# Design review: a minibinder against an RNase H type-1 domain-containing protein

The target was an RNase H type-1 domain-containing protein from Bacillota.

Target sequence: MRFKGNSKRVEKPNFWPKYSQNVPIELKDMVYQQYFCEDSLFIYCDMSMNNQSHLMSVACCYVHSGKVQVKQQLVYPPSDCVNKNIFGEFKAIIFALTHFEKYAASCKNVIIYSDIRQIEEYLNRDTKFKKNPSLIKIQSELISLYVGKKQRFPHKSITVQYLPHDHKAFNPFFKAAHNGAKRLSNSN

Starting binder: MESFFTWEEFTAIFSDEEIDLLMEKFLATKGLSLSEVRGSLSAEEWTALQSEFLKWYDKNVEKLN

Every structure and outcome described here was computed, and none was measured.

## Helix 1 and the contacts around target P17

The first variant carried A12Y in binder helix 1, where alanine touched only target V70. Predicted binding was enhanced, and this became the current lead. The tyrosine kept V70, reached target A176, G180 and R183, and hydrogen-bonded to Q72 and, through its backbone, N179. Bridging the target's strand and helix apparently outweighed polar contacts lost elsewhere, including binder D16's salt bridge to target R183.

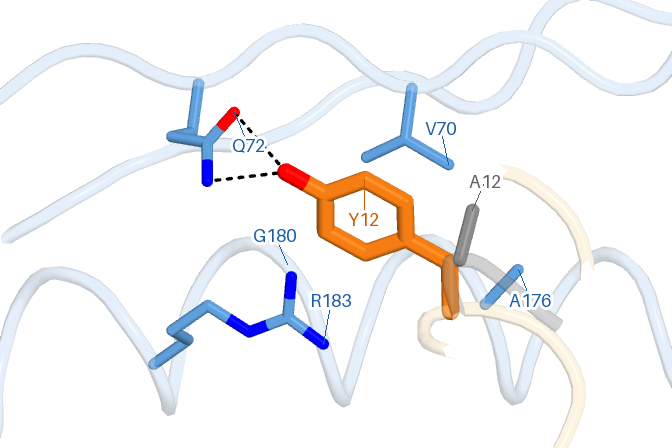
A12Y is shown with the old side chain gray, the new one orange, and target V70, Q72, A176, G180 and R183 blue. Dashes in these pictures mark polar contacts in a single prediction; the text counts only contacts that most of the models share.

Y12L and L22H were examined together, replacing that tyrosine and a helix 2 leucine that rested on target P17. Predicted binding was greatly diminished. No reliable bound arrangement emerged, so contacts could not explain the loss or assign it to either substitution.

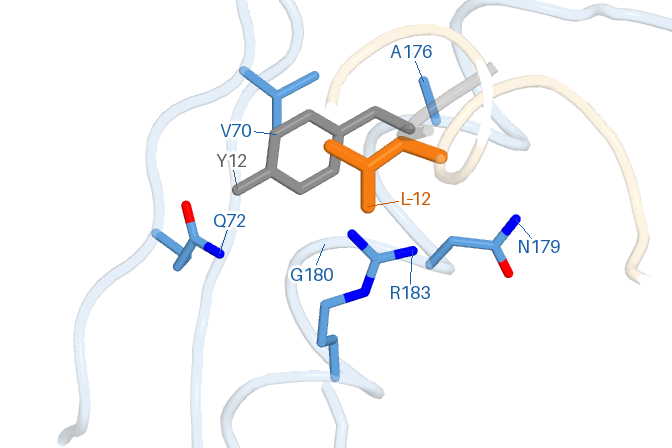
Y12L is shown with target V70, Q72, A176, N179, G180 and R183.

L22Y and V61A changed the same leucine on target P17 and a helix 4 valine on target N14. The pair raised predicted affinity and joined A12Y in the current lead. Binder Y22 reached target K18 as well as P17, while A61 stayed against target N14. Binder L64 and N65 also settled against target P17 and K18. The broader ring or a closer approach of helix 4 may have helped, but neither substitution was tested alone.

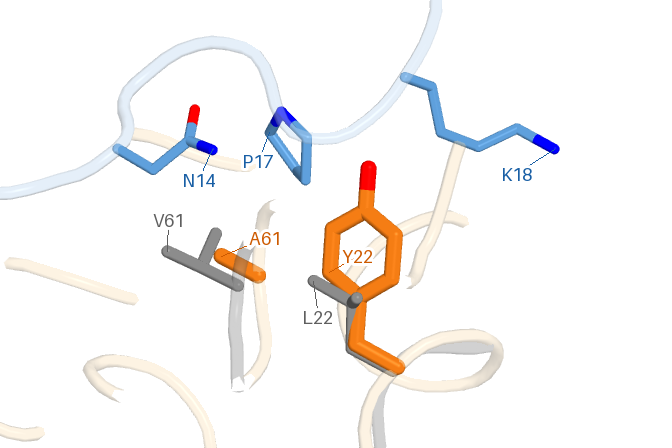
V61A and L22Y are shown with target N14, P17 and K18.

## The binder's loop phenylalanines

F14M replaced a ring just after helix 1 that lay against target F15 and P17. When it was applied, predicted binding went down. Methionine held P17 but lost F15, suggesting that contact between the aromatic rings was worth keeping.

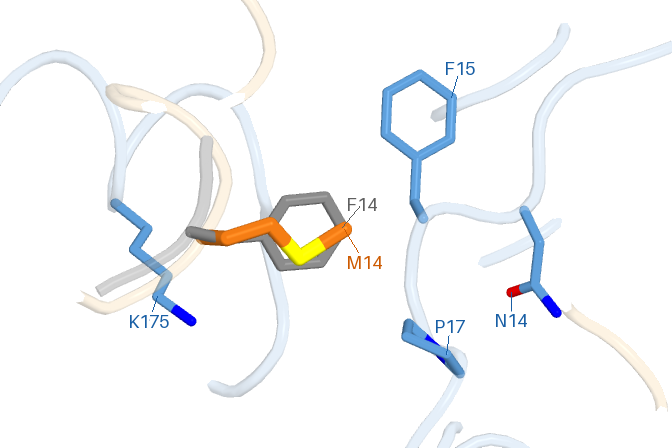
F14M is shown with target N14, F15, P17 and K175.

F4N altered a loop residue lying along target V10, E11, K12 and P13. With the binder carrying it, computed affinity fell. Asparagine hydrogen-bonded to the V10 and K12 backbone but packed against only K12 and P13, and binder Y12 lost target Q72, A176 and G180. The new polar bonds probably did not repay the lost nonpolar surface.

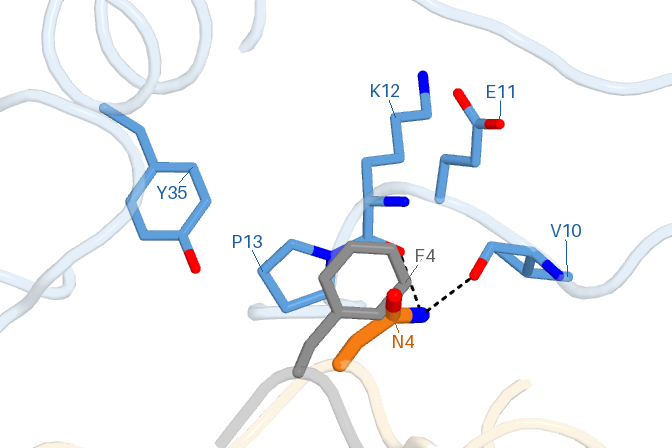
F4N is shown with target V10, E11, K12, P13 and Y35.

## Helix 1 and its neighboring loop

Y12I replaced the tyrosine spanning target V70, Q72 and the helix around G180. Given this substitution, the binder was expected to bind far worse. Isoleucine retained only V70. Its short, branched side chain could not hydrogen-bond to Q72 and presumably lacked the reach to cross to the helix.

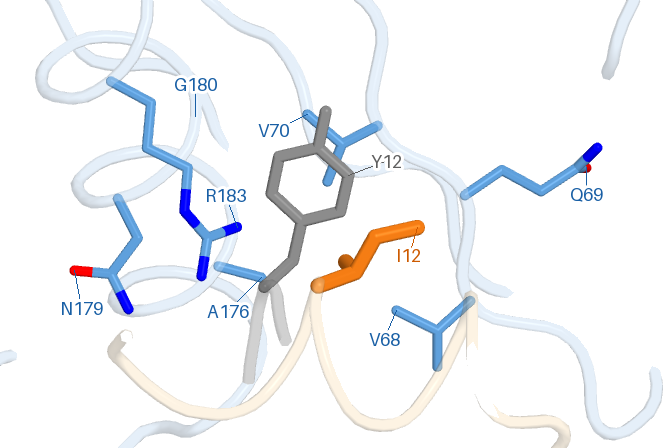
Y12I is shown with target V70, A176, N179, G180 and R183.

The next variant carried T11I, at a helix 1 residue whose backbone hydrogen-bonded to target R183. Predicted binding was essentially preserved, and the substitution was not carried forward. The bond survived, as seemed reasonable for a contact that did not use the binder's side chain.

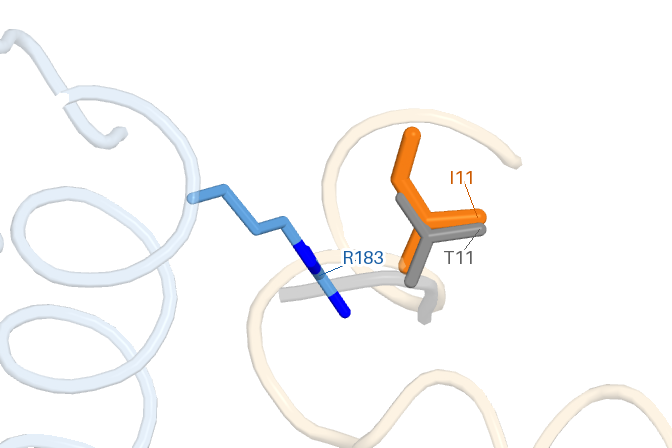
T11I is shown with target R183.

E9K and I13M were examined next in helix 1. The glutamate had touched target V68 and hydrogen-bonded to its backbone, while the isoleucine sat against target F15 and V68. Modelled binding was sharply diminished. Both new residues kept their packing partners, but the hydrogen bond disappeared, as did one between binder N65 and target P17. Lysine's inability to accept a hydrogen bond was a plausible cause, though methionine's different shape could also have mattered.

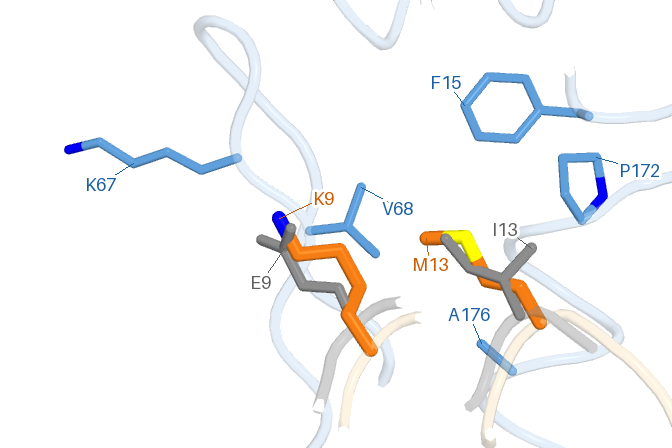
I13M and E9K are shown with target F15, K67, V68, P172 and A176.

F4W and E9Y changed the ring along target V10 to P13 and the glutamate bonded to target V68. Together they lowered predicted affinity. Tryptophan reached target Y35 and F36, and tyrosine lay against target F15, V68 and A176 without the backbone bond. Meanwhile, binder I13 and F14 both lost target F15, and I13 also lost target V68. The larger rings may have gained their contacts by displacing useful ones.

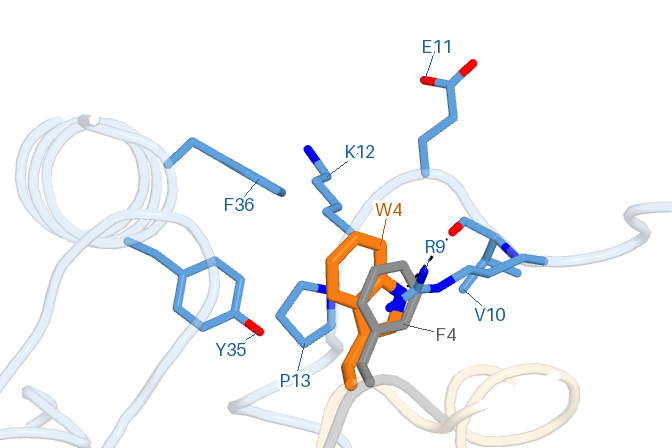
F4W is shown with target V10, E11, K12, P13, Y35 and F36.

## Aromatic contacts at target P17 and V70

Y22W enlarged the helix 2 ring that covered target P17 and K18. When it was applied, predicted binding stayed about flat, and the current lead kept tyrosine. Tryptophan touched only P17, which suggested that this position's contact with K18 was dispensable.

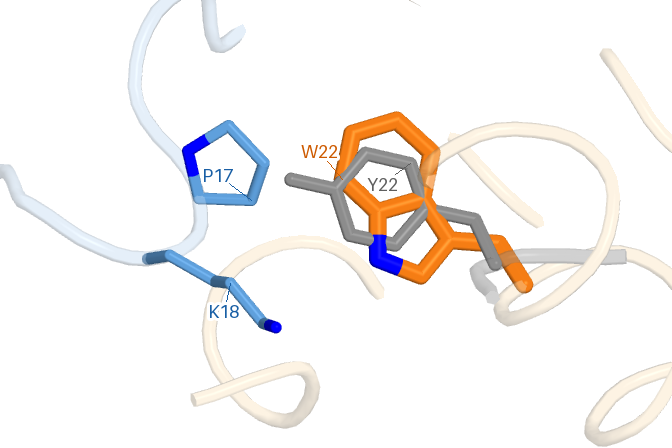
Y22W is shown with target P17 and K18.

F14W and Y57L replaced the phenylalanine on target F15 and P17 and a helix 4 tyrosine that touched P17 and hydrogen-bonded to the target N14 backbone. With both in place, computed affinity fell steeply. The binder shifted, and leucine made no lasting target contact. Tryptophan touched N14 and P17 and bonded to the N14 backbone, but lost F15. Either substitution could have upset the fit against this target loop.

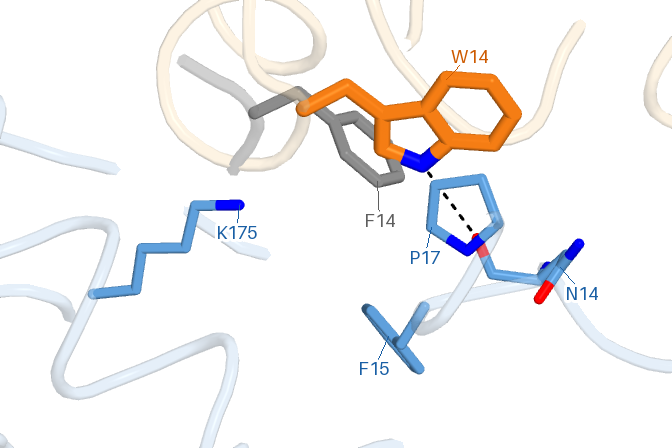
F14W is shown with target N14, F15, P17 and K175.

Y12R put a positive charge where tyrosine had bridged target V70, Q72 and the helix bearing R183. Given this substitution, the binder was expected to bind worse. Arginine kept V70 and the hydrogen bonds to target Q72 and N179, but lost the packing against the helix and brought its charge near R183. The retained bonds may explain why it suffered less than isoleucine.

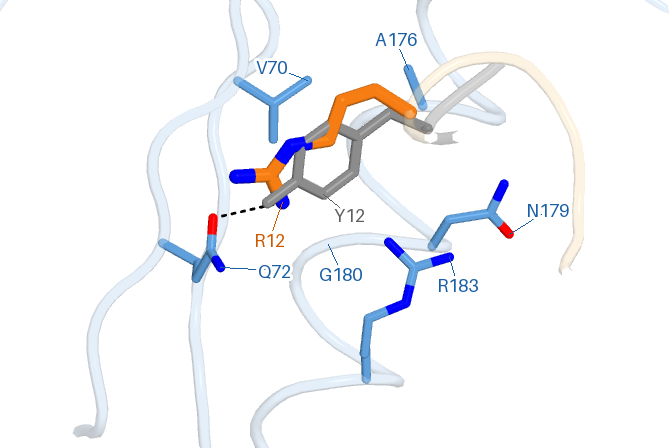
Y12R is shown with target V70, Q72, A176, N179, G180 and R183.

Another variant carried F14T and Y57L, exchanging the rings that had contacted target N14, F15 and P17 for smaller side chains. Predicted binding was greatly diminished. The binder could not be placed with confidence, leaving no contacts to interpret. Y57L was a suspect common to this variant and the F14W pairing, but it was never separated from a change at binder position 14.

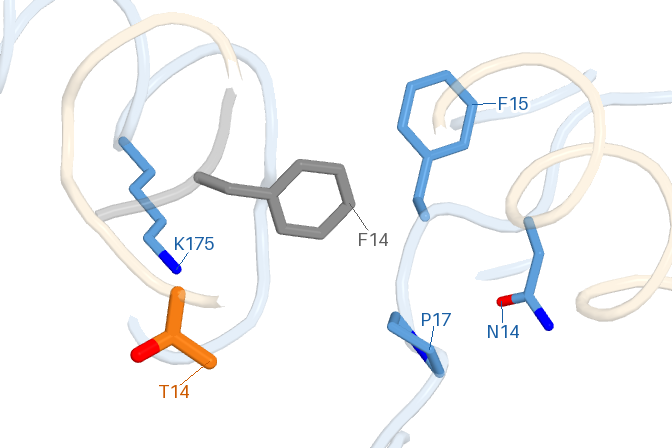
F14T is shown overlaid on the current lead's pose, with target N14, F15, P17 and K175.

## The target's V10 to F15 stretch and V68

F4M and D58Y were examined together. The phenylalanine had run along target V10 to P13, whereas the helix 4 aspartate only grazed V10. Modelled binding was severely diminished. Tyrosine met target E11 and methionine had no stable contact, so the new ring may have competed for the same stretch of loop.

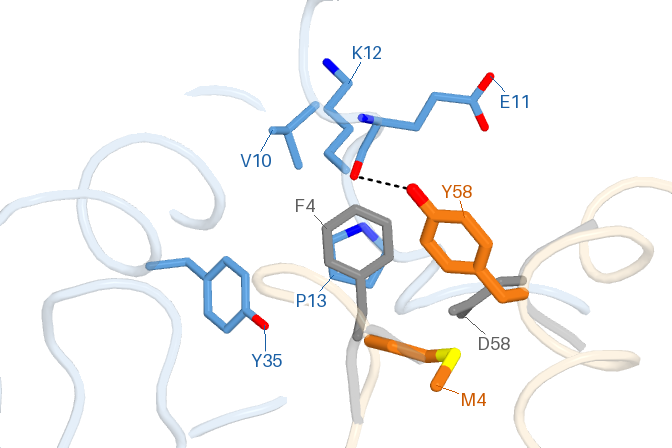
F4M and D58Y are shown with target V10, E11, K12, P13 and Y35.

F4M alone then replaced the ring on target V10 to P13. It left predicted affinity about unchanged and was not adopted. Methionine covered V10, K12 and P13, so a flexible nonpolar chain apparently sufficed. This implicated D58Y, by itself or in combination with F4M, in the preceding loss.

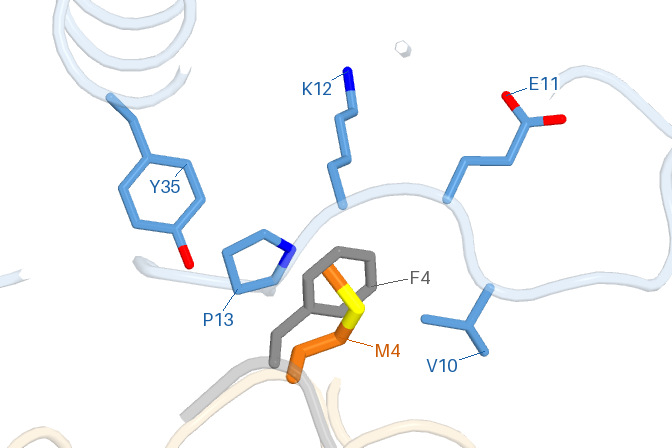
F4M is shown with target V10, E11, K12, P13 and Y35.

E9K and I13V changed the glutamate bonded to target V68 and the isoleucine against target F15 and V68. When they were applied, predicted binding went far down. Lysine again touched V68 without the hydrogen bond, and the shorter valine reached only F15. The repeat cast suspicion on E9K, although binder I13 had changed both times.

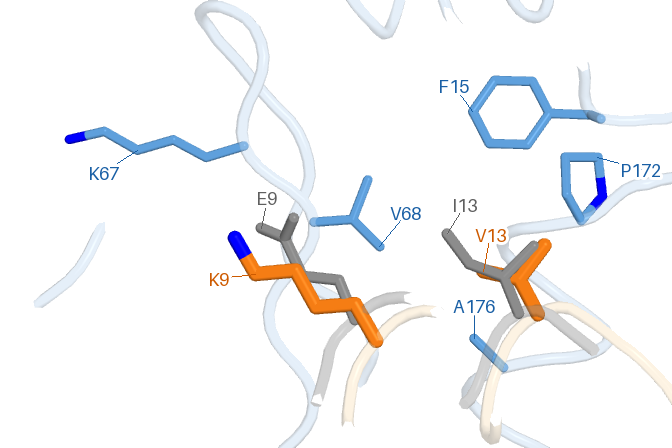
I13V and E9K are shown with target F15, K67, V68, P172 and A176.

F5L and A61L altered a loop phenylalanine on target P13 and F15 and the helix 4 alanine on target N14. With the binder carrying both, computed affinity fell. Binder L5 kept only target P13, L61 still touched target N14, and binder N65 lost its hold on target P17 and K18. Lost aromatic contact, added bulk on helix 4, or both could have been responsible.

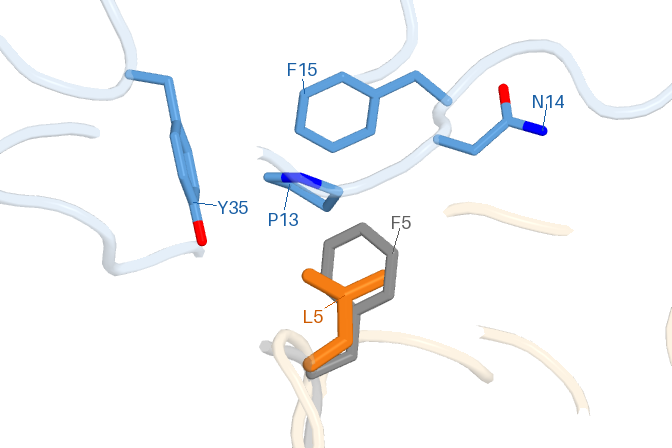
F5L is shown with target P13, N14, F15 and Y35.

## The whole interface

The best design by predicted binding carried A12Y, L22Y and V61A.

Final binder: MESFFTWEEFTYIFSDEEIDLYMEKFLATKGLSLSEVRGSLSAEEWTALQSEFLKWYDKNAEKLN

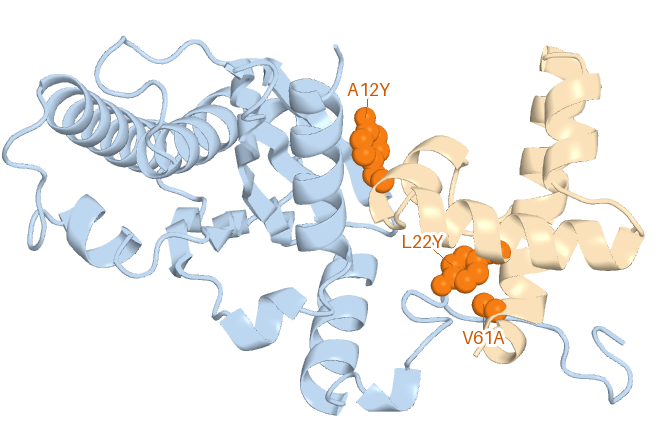
The final complex is shown with the target pale blue, the binder pale orange, and side chains that differ from the start as orange spheres.

The predictions most clearly favored tyrosine at binder position 12, where a ring could span target V70 and the A176 to R183 helix while hydrogen-bonding to Q72. They also favored phenylalanine at binder position 14, against target F15 and P17, and a sizeable nonpolar side chain, phenylalanine or methionine, at position 4. Position 22 accepted tyrosine or tryptophan, and position 11 threonine or isoleucine.

On the weaker evidence of paired substitutions, they favored keeping binder E9 and Y57 for hydrogen bonds to the target backbone, F5 and I13 for nonpolar contact with target F15, and a small residue at position 61. They disfavored a short aliphatic or positive side chain at binder position 12, a small polar one at 4 and, less certainly, lysine at 9 or tyrosine at 58. Every variant that gave up contact with target F15 was predicted to bind worse, even when it gained contacts elsewhere.